User: How can a nanobody grip a mostly helical surface where leucines, an isoleucine and tryptophans lie among charged side chains? It has to cover the greasy groups without leaving polar ones buried and unpaired. The target is the FAD assembly factor SdhE.

Target sequence: MSESVEIRRKRLRIRAWRRGIKEMDLLIGGYADRHLATMDEAALDAFERLMEEHDQDLLAYATGLKPTPAALRPMLDRLIAAADHADWAKKG

Starting nanobody: QLQLVESGGGLVQAGGSMRLSCAASGSILLDKVGWHRQAPGKQRELVAAIGIRTTDYDDSVKGRFTISRDNTKNTVYLQMNSLKVEDTAVYYCARSYLLSRNKVYWGQGTQVTVSS

Structure prediction before any mutation:
């Protein structure tokens, strides 16, 4: 019996927030909270594959300490581009 | 516990250089960090910011100021060259974490005064 997309999204959200280091909770979990509901099957597959990597390796890829493997690059680039920080344009 | 400590401000002659430092408590690897400034009677304005893979500069400082980071010291630097009297202001270090959508954490500020 195949997993429904809604059950899959719930499962992936749990994995996204249960990382081994805080930086990956924030990067991956934050992305999941903003984007999981609209990911198609290919995006879900890429997101799940990314989360199979060790968190210290993902951090090294994200910061440029190690080169990102080609298979991971598209999803990791999306995570980094979507990283949500406060808007600094006007106020403190 | 969040803390930002600015240093490096002071008095400098026009045309001179100055380097500001902002030391953060804890890792800044995935944070956005940078400076705003506030001149007397003016609104606080963005000067420069550095994110995960990005830098951003106000047009008034582009080419003269350079922001950089040292992740091993959790410190961000602002190198200010070719300083002008209009650069005189209090410079505030600012930091935002991932997911801190409306929260910017501010340092105490450091005065930069450029004399002609």

Advisor: Each candidate is compared with the template, the best design so far. Structures and outcomes alike are inferred from computed predictions, not measured. Numbering is sequential along each chain and follows no antibody scheme.

User: In the binder, I52 of CDR2 rests on target I80, and L98 of CDR3 on target L26, L27, A83 and H85. Could I52A with L98F weaken the interaction?

Advisor: Yes, it likely does. No reliable binding arrangement emerges. Alanine may cover too little, or phenylalanine may crowd its site.

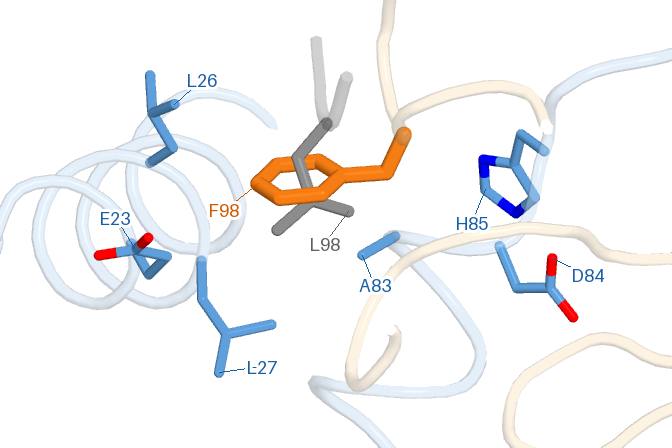
L98F near target L26, L27 and H85, with the old side chain gray, the new one orange and target residues blue. Dashes in these pictures mark polar contacts in a single prediction; the discussion ignores those that don't recur across predictions.

User: G34 in CDR1 grazes target W88, while S96 in CDR3 lies against it and hydrogen-bonds to it. What is the expected outcome of G34F with S96L?

Advisor: Probably unchanged binding, so the template stays. Both new side chains meet W88, and the binder shifts, gaining hydrogen bonds to target D84 but losing those to H85 and W88. The gains and losses may cancel.

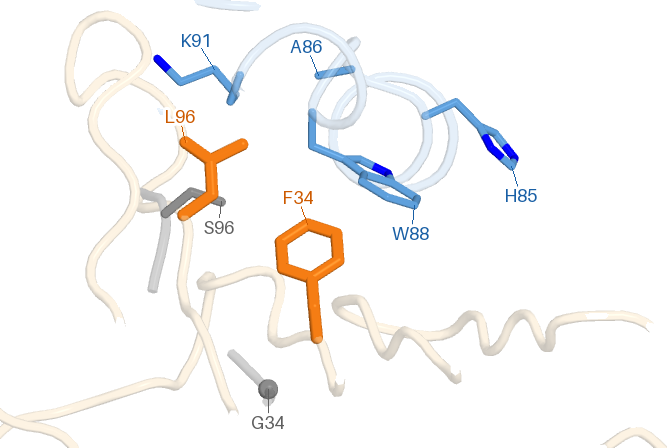
G34F and S96L with target H85, A86, W88 and K91.

User: D31 in CDR1 brushes target H85. R53 in CDR2 forms a salt bridge with target D77 and leans on I80. Is the D31L, R53G candidate a weaker or stronger partner?

Advisor: Weaker, it appears, with no dependable placement. Glycine offers neither arginine's charge nor its long stem, a plausible cause, though D31L could contribute.

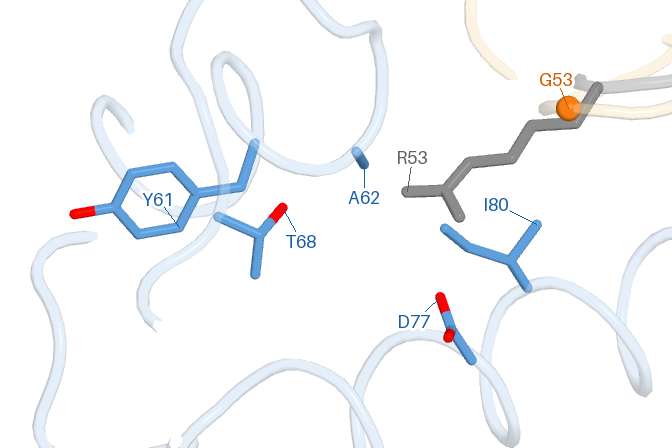
R53G with target Y61, D77 and I80.

User: How would you describe the impact of G34I, at the edge of target W88, with R53V, which replaces the partner of target D77?

Advisor: Negative, most likely. The complex is too uncertain to read, but a short, neutral valine cannot supply a salt bridge, which may matter.

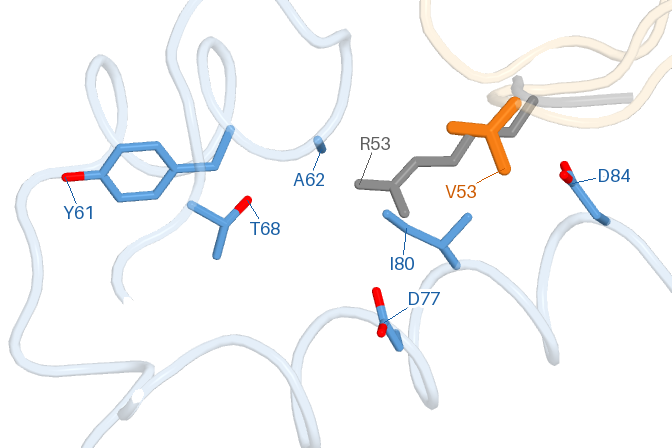
R53V with target D77, I80 and D84.

User: K32 in CDR1 lies against target H85 and W88. Could K32Y weaken binding when paired with S96N, replacing the serine bonded to W88?

Advisor: Unlikely; it should stay similar, and neither change is kept. Y32 meets target A89, and N96 touches W88 without the hydrogen bond. The shifted binder bonds to target D84 through CDR2, perhaps offsetting contacts lost at H85 and W88.

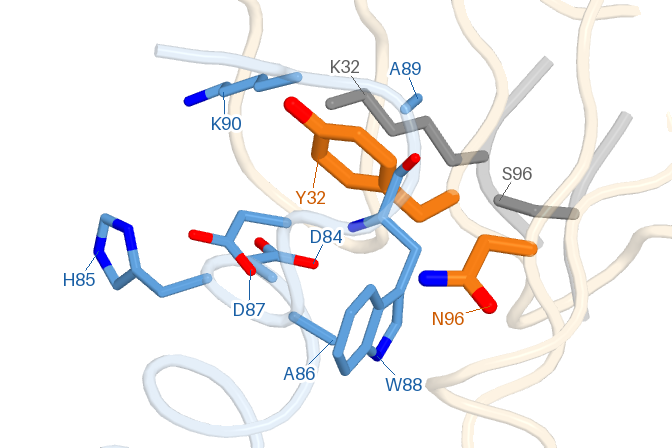
K32Y and S96N with target H85, W88 and A89.

User: Binder R53 pairs with target D77, and R101 in CDR3 with target D84. What should come of R53K with R101W?

Advisor: Probably unchanged binding, leaving the template in place. Both salt bridges go, but K53 still covers target I80, W101 meets target A86, and the CDR2 backbone bonds to D84. Lysine's length and charge may make it a passable substitute.

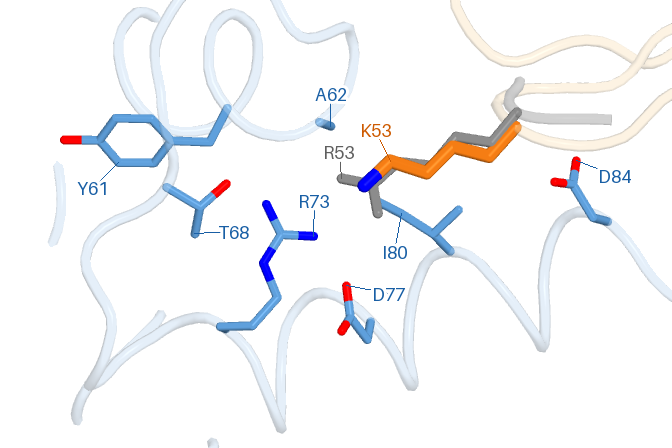
R53K with target D77, I80 and D84.

User: A49 in CDR2 touches target W88. Does A49V, with R53N beside target D77 and I80, make a weaker or stronger partner?

Advisor: Weaker, it appears, and its position on the target is unresolved. Asparagine is polar but short and uncharged, so polarity alone may not suffice. Valine might also crowd W88.

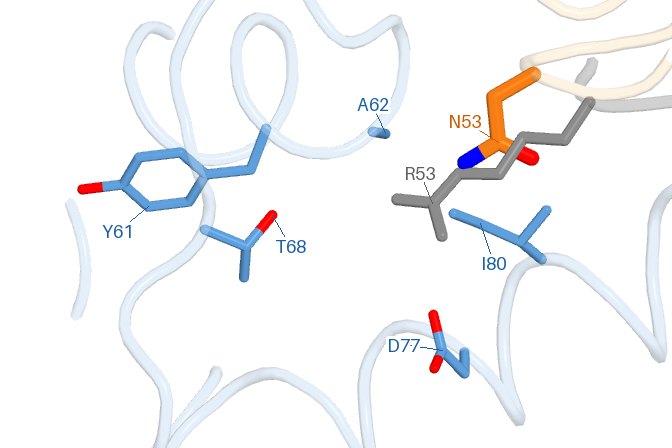
R53N with target Y61, D77 and I80.

User: L29 in CDR1 sits against target L59 and T63, and binder I52 against target I80. What is the impact of L29I with I52Y?

Advisor: Negative, most likely. No trustworthy complex shows why, though tyrosine could be too bulky, or isoleucine's branching could fit poorly at 29.

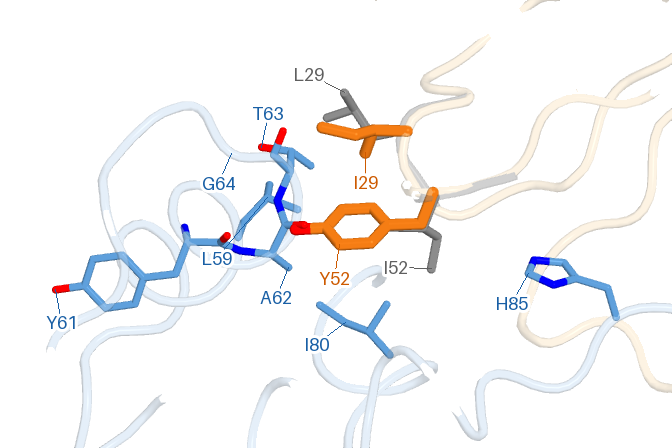
L29I and I52Y overlaid on the template's pose, with target L59, T63 and I80.

User: L30 in CDR1 touches target E23 and L59, and its backbone bonds to H85. Could L30R weaken binding, together with K32Y beside target H85 and W88?

Advisor: Yes, it likely does, and no clear docking is predicted. K32Y is tolerated alongside S96N, so suspicion falls on putting a charge in leucine's partly greasy site.

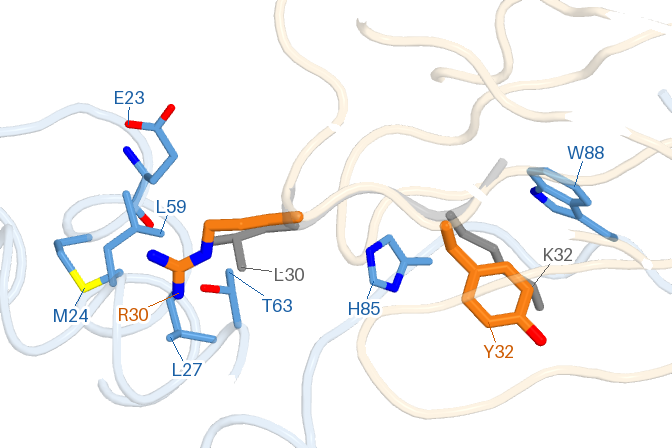
L30R and K32Y overlaid on the template's pose, with target E23, L59 and W88.

User: V104 in CDR3 skims target A86 and W88. What do you expect from V104Q with R53L, at the contact with target D77 and I80?

Advisor: Probably diminished binding, without a credible bound arrangement. Leucine is greasy but uncharged, which fits a preference for positive charge at 53, although V104Q may share the blame.

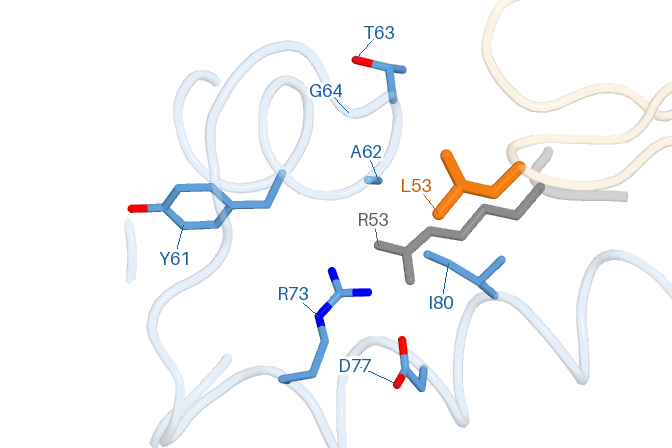
R53L with target A62, D77 and I80.

User: Binder L29 contacts target L59 and T63, and binder K32 contacts target H85 and W88. Is the L29F, K32I candidate weaker or stronger?

Advisor: Apparently neither, so it is set aside. F29 keeps the same neighbors, and I32 meets target A86 and W88. The binder shifts, exchanging its hydrogen bond to H85 for bonds to target D84, seemingly an even trade.

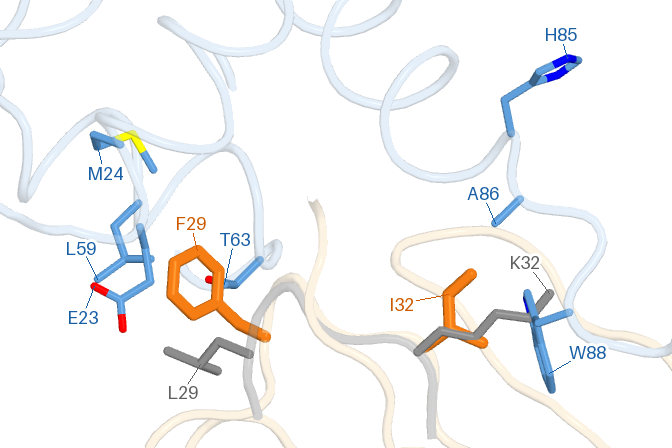
L29F and K32I with target L59, T63, A86 and W88.

User: How would you describe the impact of D31L, on the fringe of target H85, with I52L, against target I80?

Advisor: Negligible, most likely, and the template stands. In a shifted pose, L31 has no lasting contact, while L52 keeps I80 and its backbone bonds to target D84. A medium aliphatic side chain seems to suit 52. Tolerance of D31L here also points to R53G as the earlier liability.

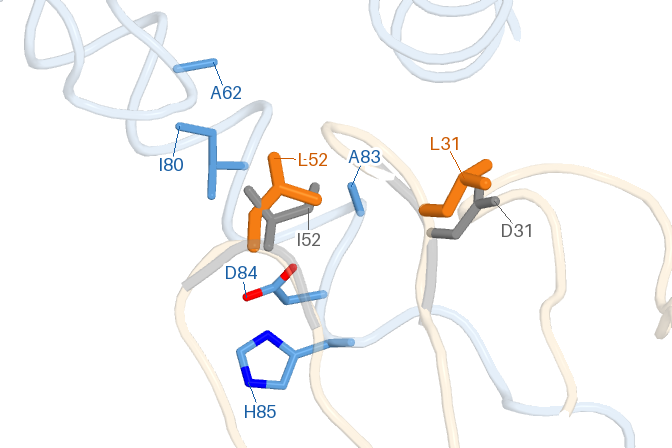
D31L and I52L with target I80, D84 and H85.

User: Binder K32 rests on target H85 and W88, and binder S96 hydrogen-bonds to that tryptophan. Could K32Q with S96G weaken the interaction?

Advisor: Unlikely; it should strengthen it, and this candidate becomes the template. Q32 hydrogen-bonds to target W88 and to the backbone of A83, D84 and H85, while G96 hardly reaches W88. The binder shifts, and its I52 backbone bonds to D84. Glutamine's amide both donates and accepts hydrogen bonds, which may suit this exposed backbone, and glycine may make room. The credit belongs to the pair.

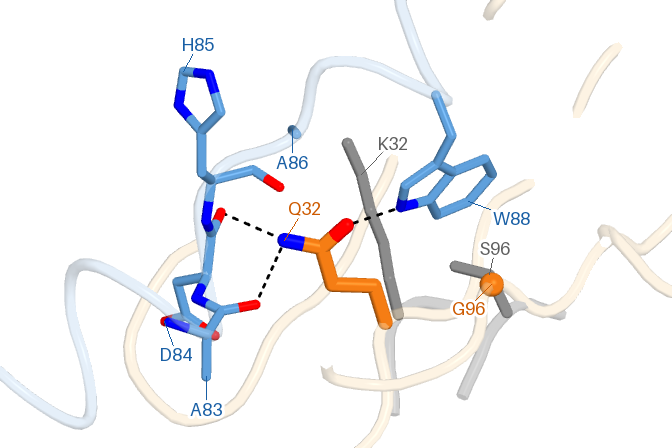
K32Q and S96G with target A83, D84, H85 and W88.

User: Binder R53 now bonds to target D84 and the backbone of Y61 and A62, besides holding D77 and I80. Binder R101 only skirts target A82, H85, D87 and W88. What is expected of R53Y with R101Y?

Advisor: Probably diminished binding, with no convincing pose. Tyrosine cannot reproduce arginine's charge and spread of hydrogen-bond donors, so 53 is the likelier cause.

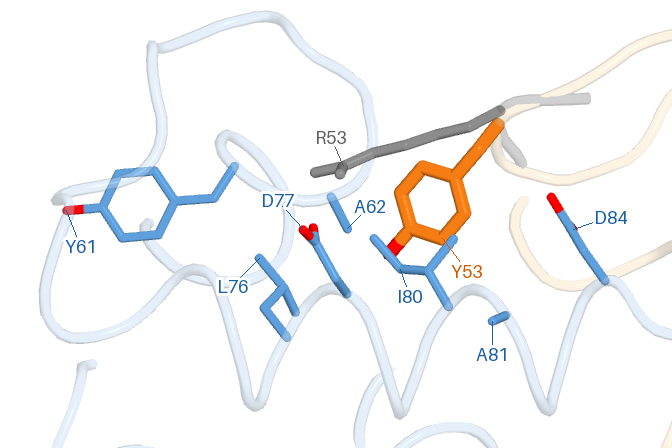
R53Y overlaid on the template's pose, with target Y61, A62 and D77.

User: Binder Q32 bonds to the target's backbone and W88, and binder I52 lies on target I80 and D84. Does Q32V with I52W give a weaker or stronger partner?

Advisor: Much weaker, it appears, and it cannot be placed reliably. Valine lacks the amide for those bonds, and tryptophan may overfill the space at 52.

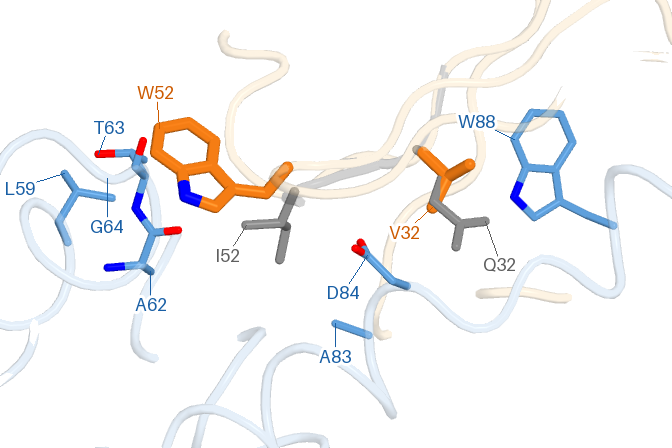
Q32V and I52W overlaid on the template's pose, with target A62, D84 and W88.

User: T54 in CDR2 touches and hydrogen-bonds to target D84. What is the impact of T54R with Q32R, replacing the amide bonded to the target's backbone?

Advisor: Negligible, most likely, so neither is adopted. R32 lies on target W88 without glutamine's bonds, while R54 keeps a backbone bond to D84 and adds a bond to target H85. One change may compensate for the other.

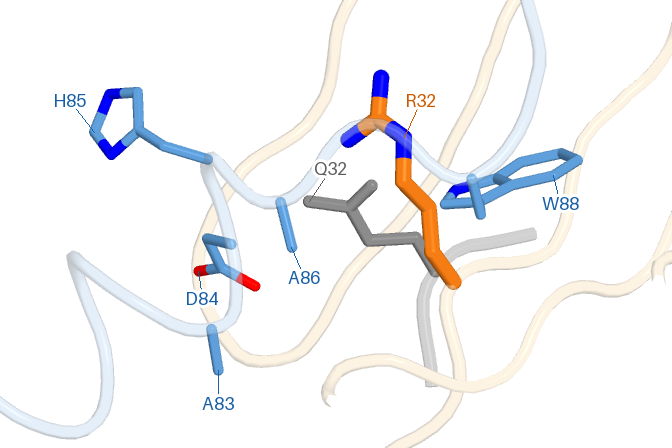
Q32R with target D84, H85 and W88.

User: Binder D31 now has no stable contact, and R101 only glancing ones around target H85 and W88. Could D31Y with R101F weaken binding?

Advisor: Unlikely; it should strengthen it greatly, and both enter the template. Y31 settles on target E23 and L26, while F101 finds no consistent partner. Binder A94 and Y97 gain contact with target W88, and L98 with target E23. Removing a negative charge near E23 and covering L26 may help, but neither change is tested alone.

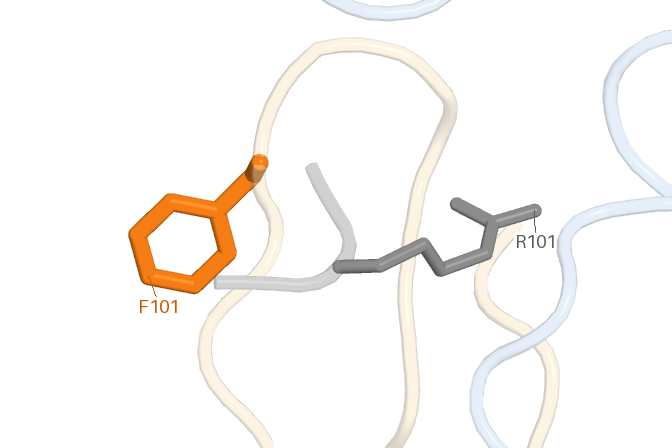
R101F, with the previous binder overlaid on the new pose and no target residue close enough to draw.

User: N102 and K103 in CDR3 have no persistent contact with the target. What is the expected outcome of N102G with K103R?

Advisor: Probably improved binding, and both are carried forward. Neither new residue steadily engages the target, and binder L99 loses a backbone bond to target R34, so the contacts do not explain the gain.

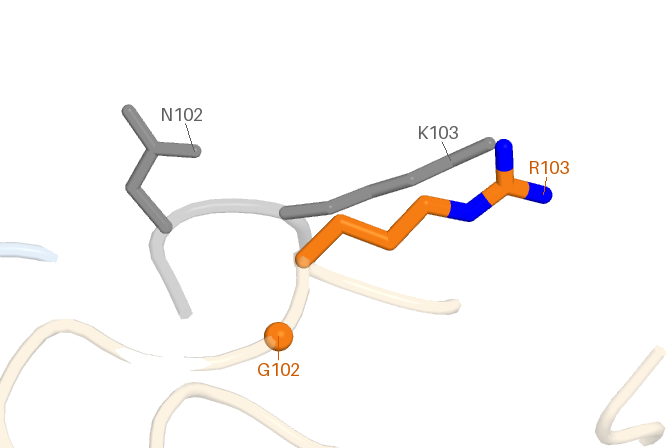
N102G and K103R, with the previous binder overlaid on the new pose and no target residue close enough to draw.

User: S100 in CDR3 grazes target R34, while binder R53 holds target Y61, A62, D77, I80 and D84. Is the R53L, S100H candidate weaker or stronger?

Advisor: Weaker, it appears. H100 touches and hydrogen-bonds to R34, but L53 retains only its backbone bond to D84. Losing arginine's side-chain contacts probably outweighs the new bond.

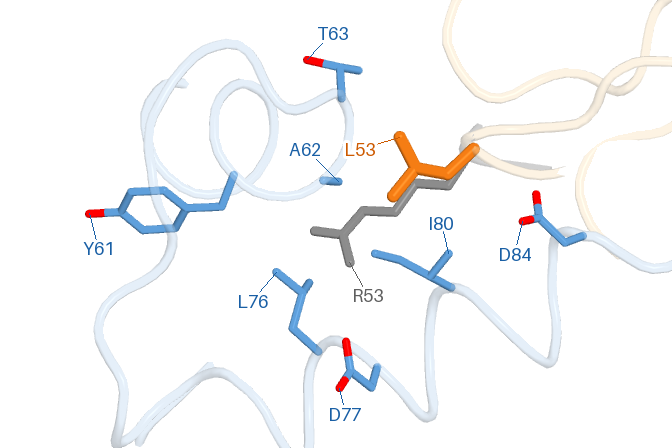
R53L with target Y61, A62, D77, I80 and D84.

User: Which design comes out best overall?

Advisor: The template carrying D31Y, K32Q, S96G, R101F, N102G and K103R. Its interface is modelled with confidence, and its predicted binding is far better than the starting nanobody's.

Final sequence: QLQLVESGGGLVQAGGSMRLSCAASGSILLYQVGWHRQAPGKQRELVAAIGIRTTDYDDSVKGRFTISRDNTKNTVYLQMNSLKVEDTAVYYCARGYLLSFGRVYWGQGTQVTVSS

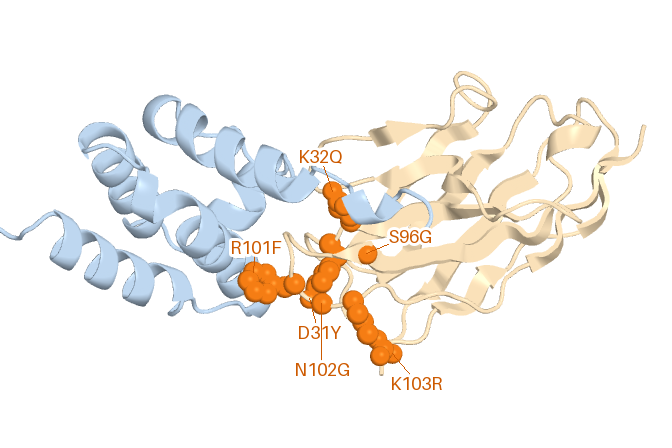
The final complex, with the target pale blue, the binder pale orange and side chains that differ from the start as orange spheres.

User: What does this target want from a binder?

Advisor: The predictions favor hydrogen bonds around target D84, flanked by hydrophobic cover. Binder Q32 and residues 52 to 54 supply the bonds. Binder L29, L30, L98 and L99 cover the patch around target L26, L27 and L59, while binder H36, A94, Y97 and V104 surround target W88.

They favor a long, positive side chain at binder position 53, with arginine reaching target D77, and isoleucine or leucine at 52. Glutamine at 32 with glycine at 96 is favored as a pair, as are G102 with R103 and aromatics at 31 and 101. The rings' roles are uncertain: in the final model F101 touches target W17, L26 and G30, and Y31 is no longer among the contacts.

The predictions disfavor neutral residues at 53, alanine or large rings at 52, and possibly arginine at 30, though each of these is inferred from paired changes.